# Shaping a minibinder against YtxJ

The target is the bacillithiol system redox-active protein YtxJ from a Flavobacteriales bacterium, and the binder is an 86-residue miniprotein. All structures here are modeled, and every statement about binding is a prediction drawn from them, not a measurement.

Target sequence: MAFSFFKKNSSDHADPESMWTALRSLDQWEQIVKKSHDTPQLIFKHSTRCGVSRMVLREFEREWQGDHPCYYLDLLAHRDVSNAIAESTGVLHQSPQIIILKEGKAIYDASHQSISAQESLAKIEIAINAQ

Starting design: DPILFAIIQVILFYLFRDLDKIIRILKRRGLEEKVYEVKKYSQILDKVNEKPDEEGLRVIEYVTINIYGIMKEVGITLEQVEKEPQ

Folding the sequences together gives this model.
């Protein structure tokens, strides 16, 4: 309970209480796919050298009000994971990009300035309520 | 060059916004092959972000010309793109 207030935006640092869990490996990706059968999983694909990606990420962090699982993928560091996501979901890679996964399938994706924390949360909540 | 990098970032900000709007219009029209084409061009622009230089400006010009070509082919006007919500 008290722990969820630690999920506020940590816009400036590697805060262990941030909304993000870092996605660094294919094994983690496989576990995310499995967990998506329990609850929707959000993946934010971020390019650290991309100004659009940095701007979108900061706005997403500022506006995120959910407590659902959110993963952060550093595209420059983990291209193997990025490739695996595109292959398993059929969603053409873009940067930045969010993907919401449910039951192993991408139920929503958005890229660039179309990424919205409010819309992402709404999509997750609709998917949960449709169970 | 930090000045060139900043100029490219500003150009890409507005270009991605417009490409995302075009994709939404194309999806609404059921033109999925054209959606794929525009997304492929968008991927080319993502790579310019990774390595901004003078070649990046040429790539942006190339993409812009081809996107206008697609718009003309399928009957999307600049006014329709401007009116499309973000």
């Amino acid at each position: 309970m008290a722990f969820s207030f630690f999920k506020k935006n940590s816009s400036d640092h590697a805060d262990p209480e941030s909304m993000w869990t870092a996605l660094r490996s294919l094994d983690q990706w496989e576990q995310i796919v499995k967990k998506s059968h329990d609850t929707p999983q959000l993946i934010f694909k971020h390019s650290t050298r991309c100004g659009v990606s940095r701007m979108v990420l900061r706005e997403f962090e500022r506006e995120w009000q959910g407590d659902h699982p959110c993963y952060y993928l550093d595209l420059l560091a983990h291209r193997d994971v990025s490739n695996a996501i595109a292959e398993s979901t059929g969603v053409l890679h873009q940067s930045p990009q969010i993907i919401i996964l449910k039951e192993g399938k991408a139920i929503y994706d958005a890229s660039h300035q179309s990424i919205s924390a409010q819309e992402s949360l709404a999509k997750i909540e609709i998917a949960i309520n449709a169970q | 060059d930090p000045i060139l990098f900043a100029i490219i970032q500003v150009i890409l900000f507005y270009l991605f916004r417009d490409l995302d709007k075009i994709i939404r219009i194309l999806k609404r029209r059921g033109l999925e092959e054209k959606v794929y084409e525009v997304k492929k061009y968008s991927q080319i622009l993502d790579k310019v972000n990774e390595k901004p230089d003078e070649e990046g400006l040429r790539v942006i010009e190339y993409v812009t010309i081809n996107i206008y070509g697609i718009m003309k082919e399928v009957g999307i006007t600049l006014e329709q793109v401007e009116k499309e919500p973000q």

The binder sits mainly on two of its helices. From helix 1, F13 and F16 pack against the target's V52, M55, H112 and Q113, while D20 hydrogen-bonds to the target's H112 and S114. Helix 2 lies along the target's L92–S95 loop. Just beyond it, binder N49 rests on the target's C50, and binder E50 forms a salt bridge with the target's R79.

Each step mutates the current lead, meaning the best design so far, and is compared with it.

## 1. N49L

N49L, in the loop after helix 2, scores below the starting design. Asparagine packs against the target's C50, but with leucine the model cannot place the binder reliably. A branched, greasy side chain may suit this loop poorly.

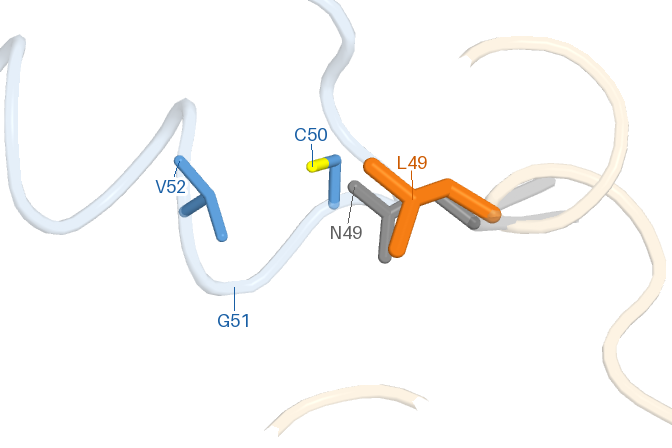
N49L near the target's C50, G51 and V52, with the old side chain gray, the new one orange and target residues blue. In every panel, a dashed line is a polar contact in that particular model; only those that persist from model to model count as bonds in the text.

## 2. E50K

Predicted binding is much weaker with E50K, in the same loop. Glutamate pairs with the target's R79, whereas the lysine variant has no dependable docking. Reversing the charge probably turns attraction into repulsion.

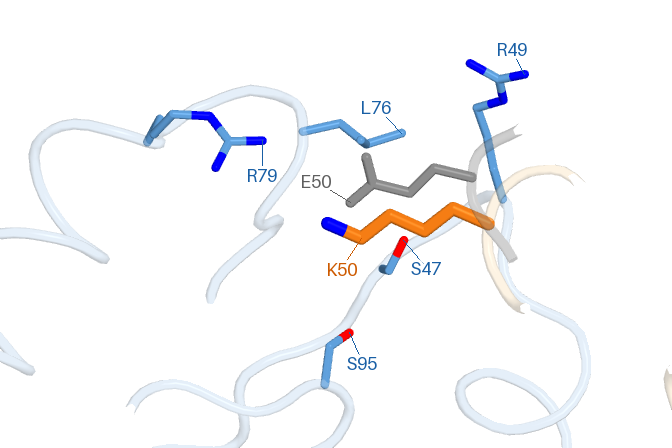
E50K with the target's R49, R79 and S95.

## 3. D20Y

The predicted effect of D20Y, on helix 1, is negative. Aspartate hydrogen-bonds to the target's H112 and S114; with tyrosine, the binder's position becomes uncertain. A large ring seems a poor substitute for a compact polar group here.

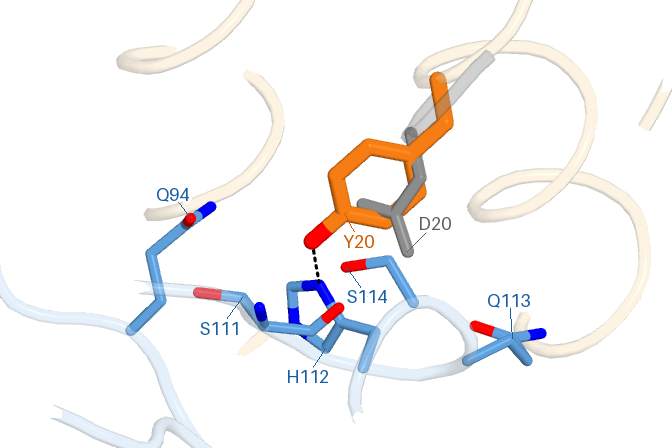
D20Y beside the target's H112, Q113 and S114.

## 4. F5Y

F5Y, early in helix 1, scores above the starting design. Phenylalanine only grazes the target's R49, while tyrosine hydrogen-bonds to that residue's backbone and to the target's R54. The added hydroxyl plausibly lets the ring engage a polar patch. This variant becomes the current lead.

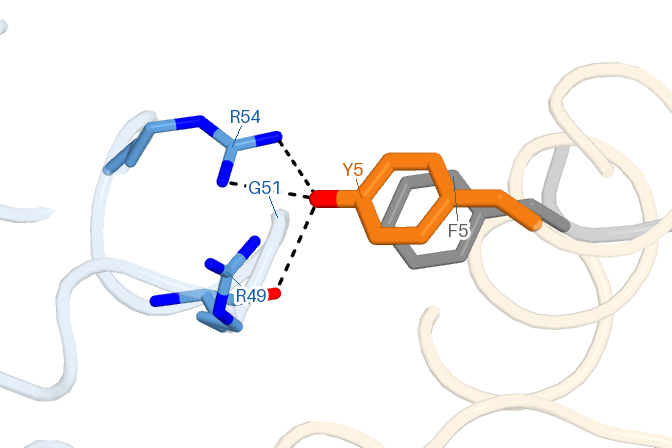
F5Y with the target's R49, G51 and R54.

## 5. D20M

With D20M on helix 1, predicted binding is weaker. In the current lead, aspartate both packs against and hydrogen-bonds to the target's H112. Methionine lies against the target's Q113 and S114 instead. Nonpolar contact apparently does not repay the lost bond to histidine.

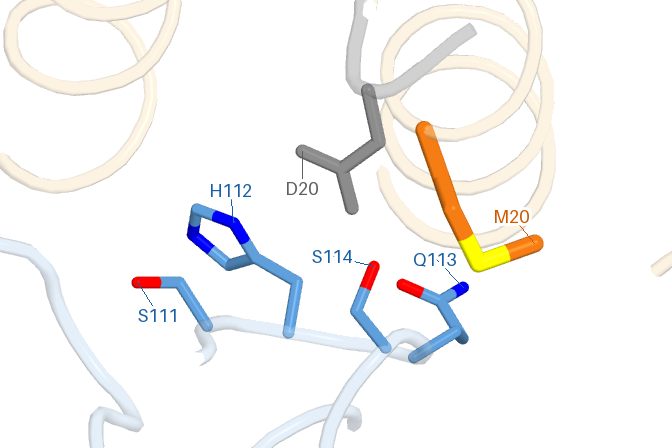
D20M near the target's H112, Q113 and S114.

## 6. L12K

L12K, also on helix 1, has a negative predicted effect. Leucine just brushes the target's V52, and lysine finds no lasting partner. Binder Y5 also loses its hydrogen bond to the target's R54, so the cost may be indirect, through how the helix sits.

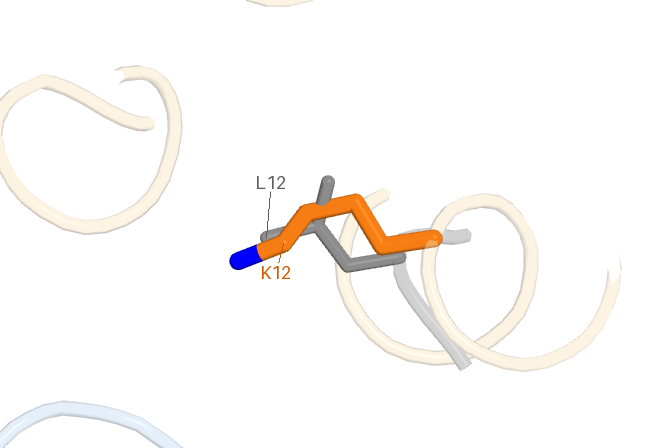
L12K, with no target residue close enough to be drawn.

## 7. Y5K

Y5K scores below the current lead. Tyrosine's hydrogen bonds to the target's R49 backbone and R54 disappear, and lysine holds no stable contact. Along helix 1, Q9 loses a hydrogen bond to the target's G51 backbone, and F16 leaves the target's V52. A positive charge is probably unwelcome near these arginines.

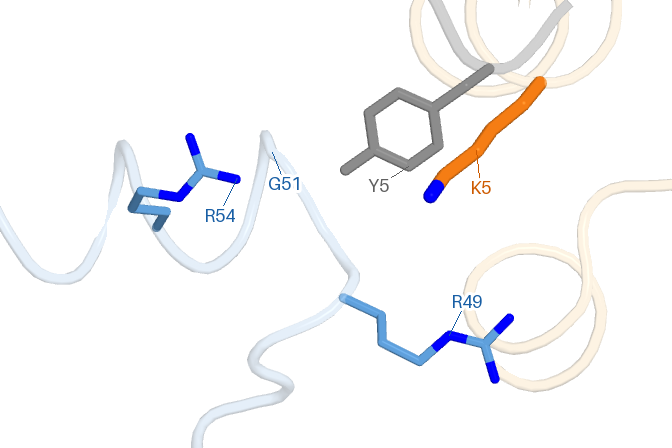
Y5K with the target's R49, G51 and R54.

## 8. N49P

Predicted binding is stronger with N49P, in the loop after helix 2. Asparagine's packing on the target's C50 gives way to a glancing contact with the target's R49, and binder Y5 loses its bond to the target's R54. These contacts do not explain the gain. Proline restricts the backbone and may hold the loop in a useful shape, as leucine would not. The current lead now carries F5Y and N49P.

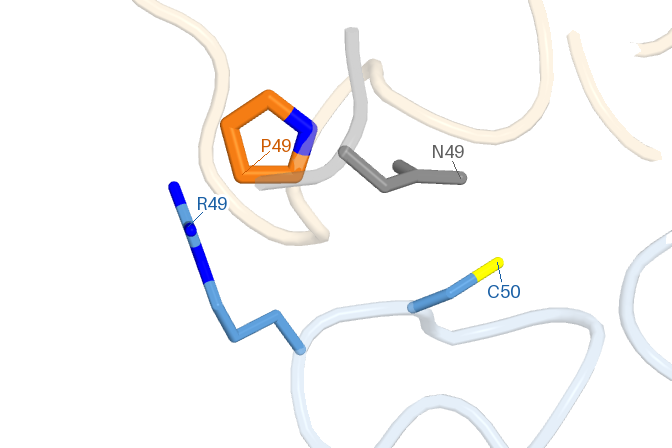
N49P beside the target's R49 and C50.

## 9. D46H

The predicted effect of D46H, on helix 2, is strongly negative. Aspartate nestles against the target's S95 and hydrogen-bonds to its backbone and to the target's H112. The histidine variant has no trustworthy placement. A small carboxylate can accept hydrogen bonds from several directions, which a bulkier, mostly neutral ring probably cannot reproduce.

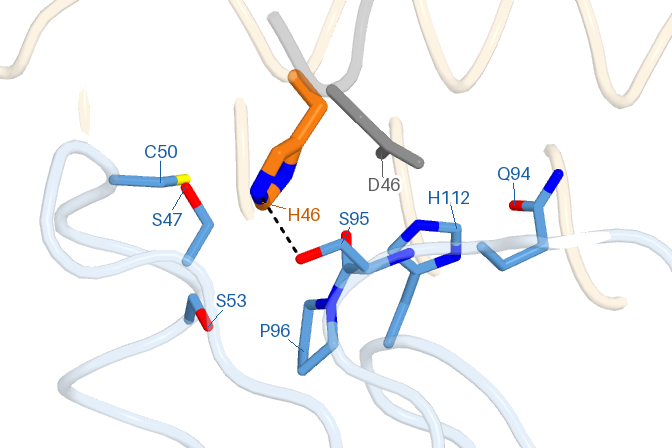
D46H among the target's C50, Q94, S95 and H112.

## 10. L12N

L12N scores far below the current lead. Leucine's faint contact with the target's V52 goes, and asparagine makes no persistent one. That is too little to explain the drop. Like lysine, asparagine is polar, and it also forms helices less readily, so helix 1 itself may suffer.

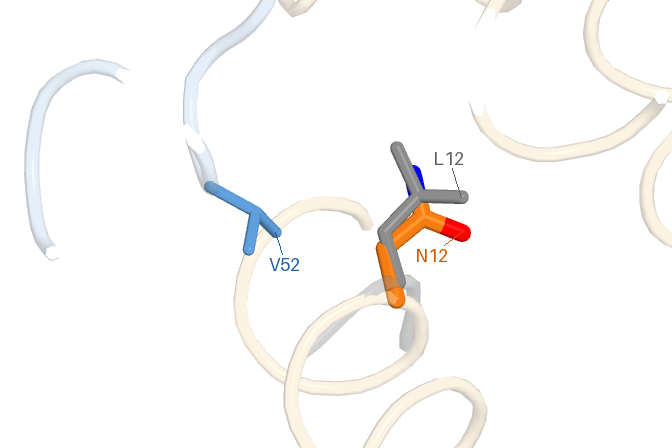
L12N near the target's V52.

## 11. Q9K, L12Y and D20Q

Together, Q9K, L12Y and D20Q on helix 1 make predicted binding much weaker. Beforehand, Q9 skims the target's G51 and V52, L12 skims the same valine, and D20 bonds to the target's H112. Afterwards, the model settles on no reliable arrangement. Losing D20 fits the earlier results, but the blame cannot be divided among the mutations.

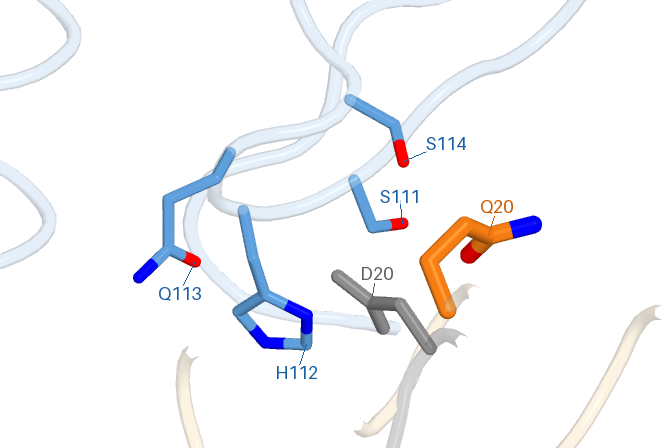
D20Q near the target's H112, Q113 and S114, with the variant laid onto the earlier design's pose.

## 12. F13Y, K39N and Q86D

The combination of F13Y on helix 1, K39N on helix 2 and Q86D at the C-terminus scores below the current lead. Y13 keeps phenylalanine's packing on the target's M55 and Q113, and its backbone bond to the latter. N39 still rests on the target's L92. Q86 lightly touches the target's Q113 and S114, and D86 only the serine. Binder Q43 shifts its packing from the target's L92 to H93. These small changes reveal no clear cause.

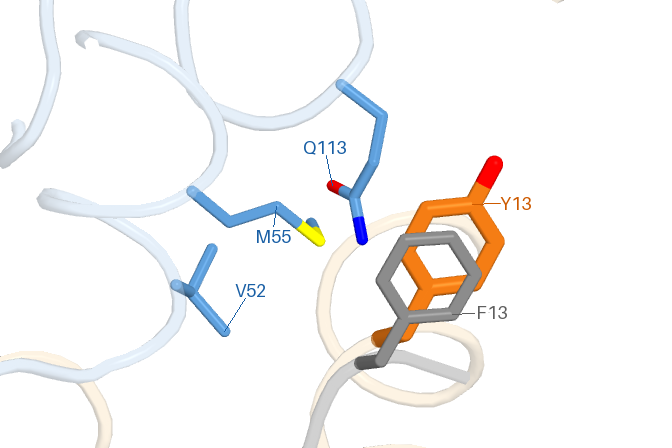
F13Y with the target's V52, M55 and Q113.

## 13. E50V

E50V has a large negative predicted effect. In the current lead, this loop glutamate packs on the target's G51 and forms a salt bridge with the target's R54. Valine keeps the backbone hydrogen bond to the target's R49 and packs on the target's C50 and R54, but cannot pair charges. Taken with E50K, this suggests that the negative charge matters.

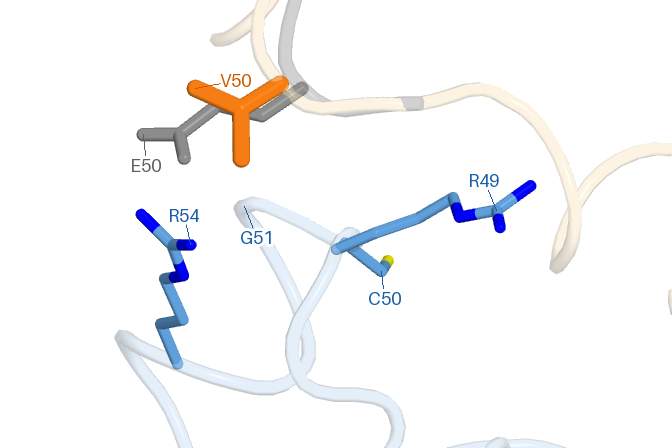
E50V with the target's R49, C50, G51 and R54.

## 14. F16Y

Predicted binding becomes much weaker with F16Y, on helix 1. Both rings pack against the target's V52 and H112, so the contacts leave the result unexplained. Perhaps a hydroxyl at the far end of the ring lacks room or a partner.

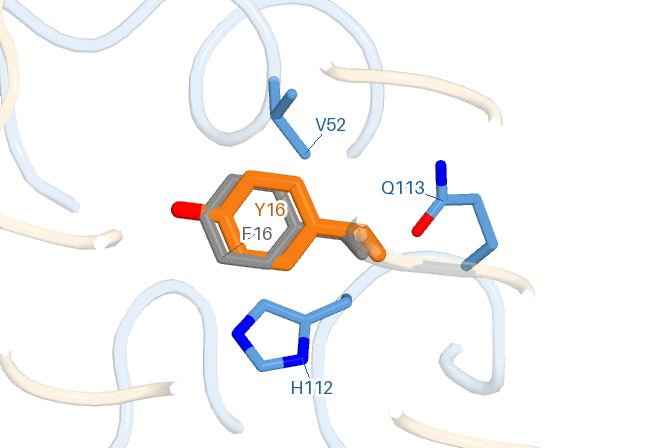
F16Y beside the target's V52, H112 and Q113.

## 15. L12I, K40E and P49D

L12I on helix 1, K40E on helix 2 and P49D in the loop jointly score far below the current lead. Positions 12 and 40 keep their marginal contacts with the target's V52 and L92, respectively. D49 trades proline's light touch on the target's R49 for packing on the target's C50 and V52, and binder E50 also meets that cysteine. Added contact is thus no guarantee of improvement. Giving up proline may contribute, though no mutation is isolated.

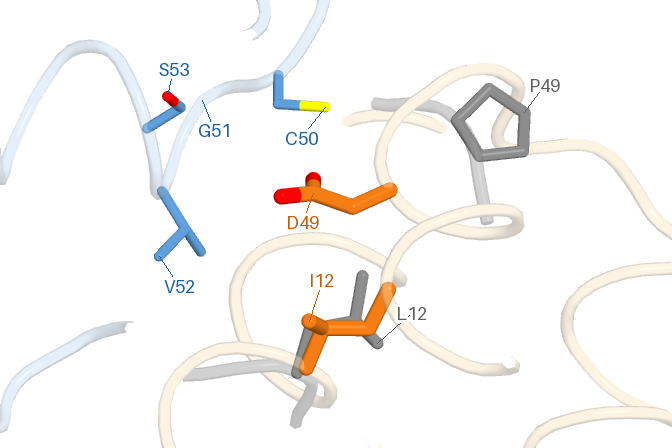
P49D and L12I near the target's C50, G51 and V52, with the old binder laid onto the new pose.

## 16. Q9Y, F16T and K39V

The predicted effect of Q9Y and F16T on helix 1, with K39V on helix 2, is positive. Where glutamine only skims the target's G51 and V52, Y9 packs on both and on the target's M55. T16 gives up phenylalanine's contact with that valine, stays against the target's H112 and hydrogen-bonds to the target's Q113. V39, like lysine, rests on the target's L92.

Elsewhere, binder F13 leaves the target's M55, and binder Q43 moves from the target's L92 to H93. Binder D46 gains packing on the target's H112, and binder Q86 bonds to the target's S114. Plausibly, Y9 takes over the hydrophobic patch while threonine serves its polar edge, but the credit belongs to the set. This variant becomes the current lead.

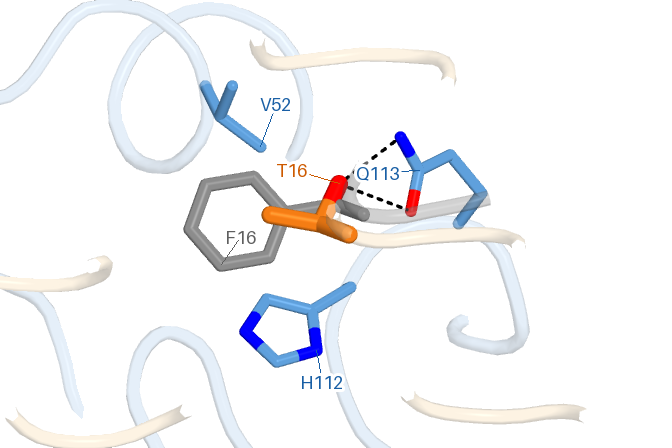
F16T with the target's V52, H112 and Q113.

## The final design

The best design overall comes from step 16 and carries F5Y, Q9Y, F16T, K39V and N49P. It scores far above the starting design, and its interface is modeled with confidence.

Final sequence: DPILYAIIYVILFYLTRDLDKIIRILKRRGLEEKVYEVVKYSQILDKVPEKPDEEGLRVIEYVTINIYGIMKEVGITLEQVEKEPQ

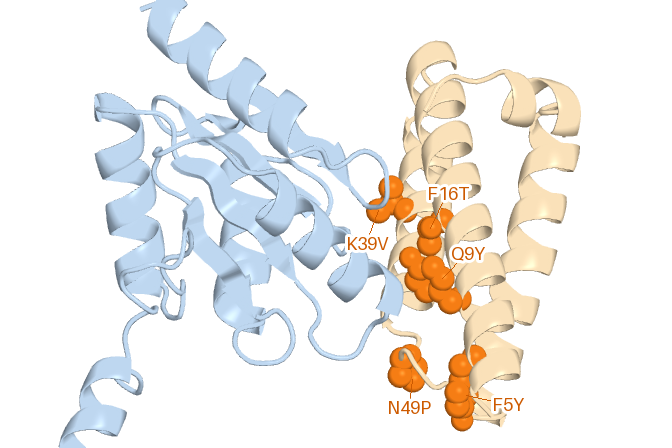
The final complex, with the target pale blue, the binder pale orange and side chains that differ from the start as orange spheres.

## What this target wants

The predictions favor acidic side chains at three binder positions: D20 facing the target's Q94 and H112, D46 facing its S95 and H112, and E50 facing its R54. Every replacement tried at these positions scores lower.

Around them, the favored design covers the target's G51, V52 and M55 with aromatic Y9, meets its H112 and Q113 with F13 and small, polar T16, and rests V39 on its L92. Binder S42 and Q43 hydrogen-bond to the target's Q94 and H93 backbone, respectively. Support for Y9, T16 and V39 applies only to the combination. Proline at 49 and tyrosine at 5 each help separately, although neither is a main contact in the final model.

The predictions argue against lysine at binder positions 5 and 50, near the target's arginines, and against polar replacements for L12. They also disfavor tyrosine at 16 and bulkier side chains in place of D20 or D46.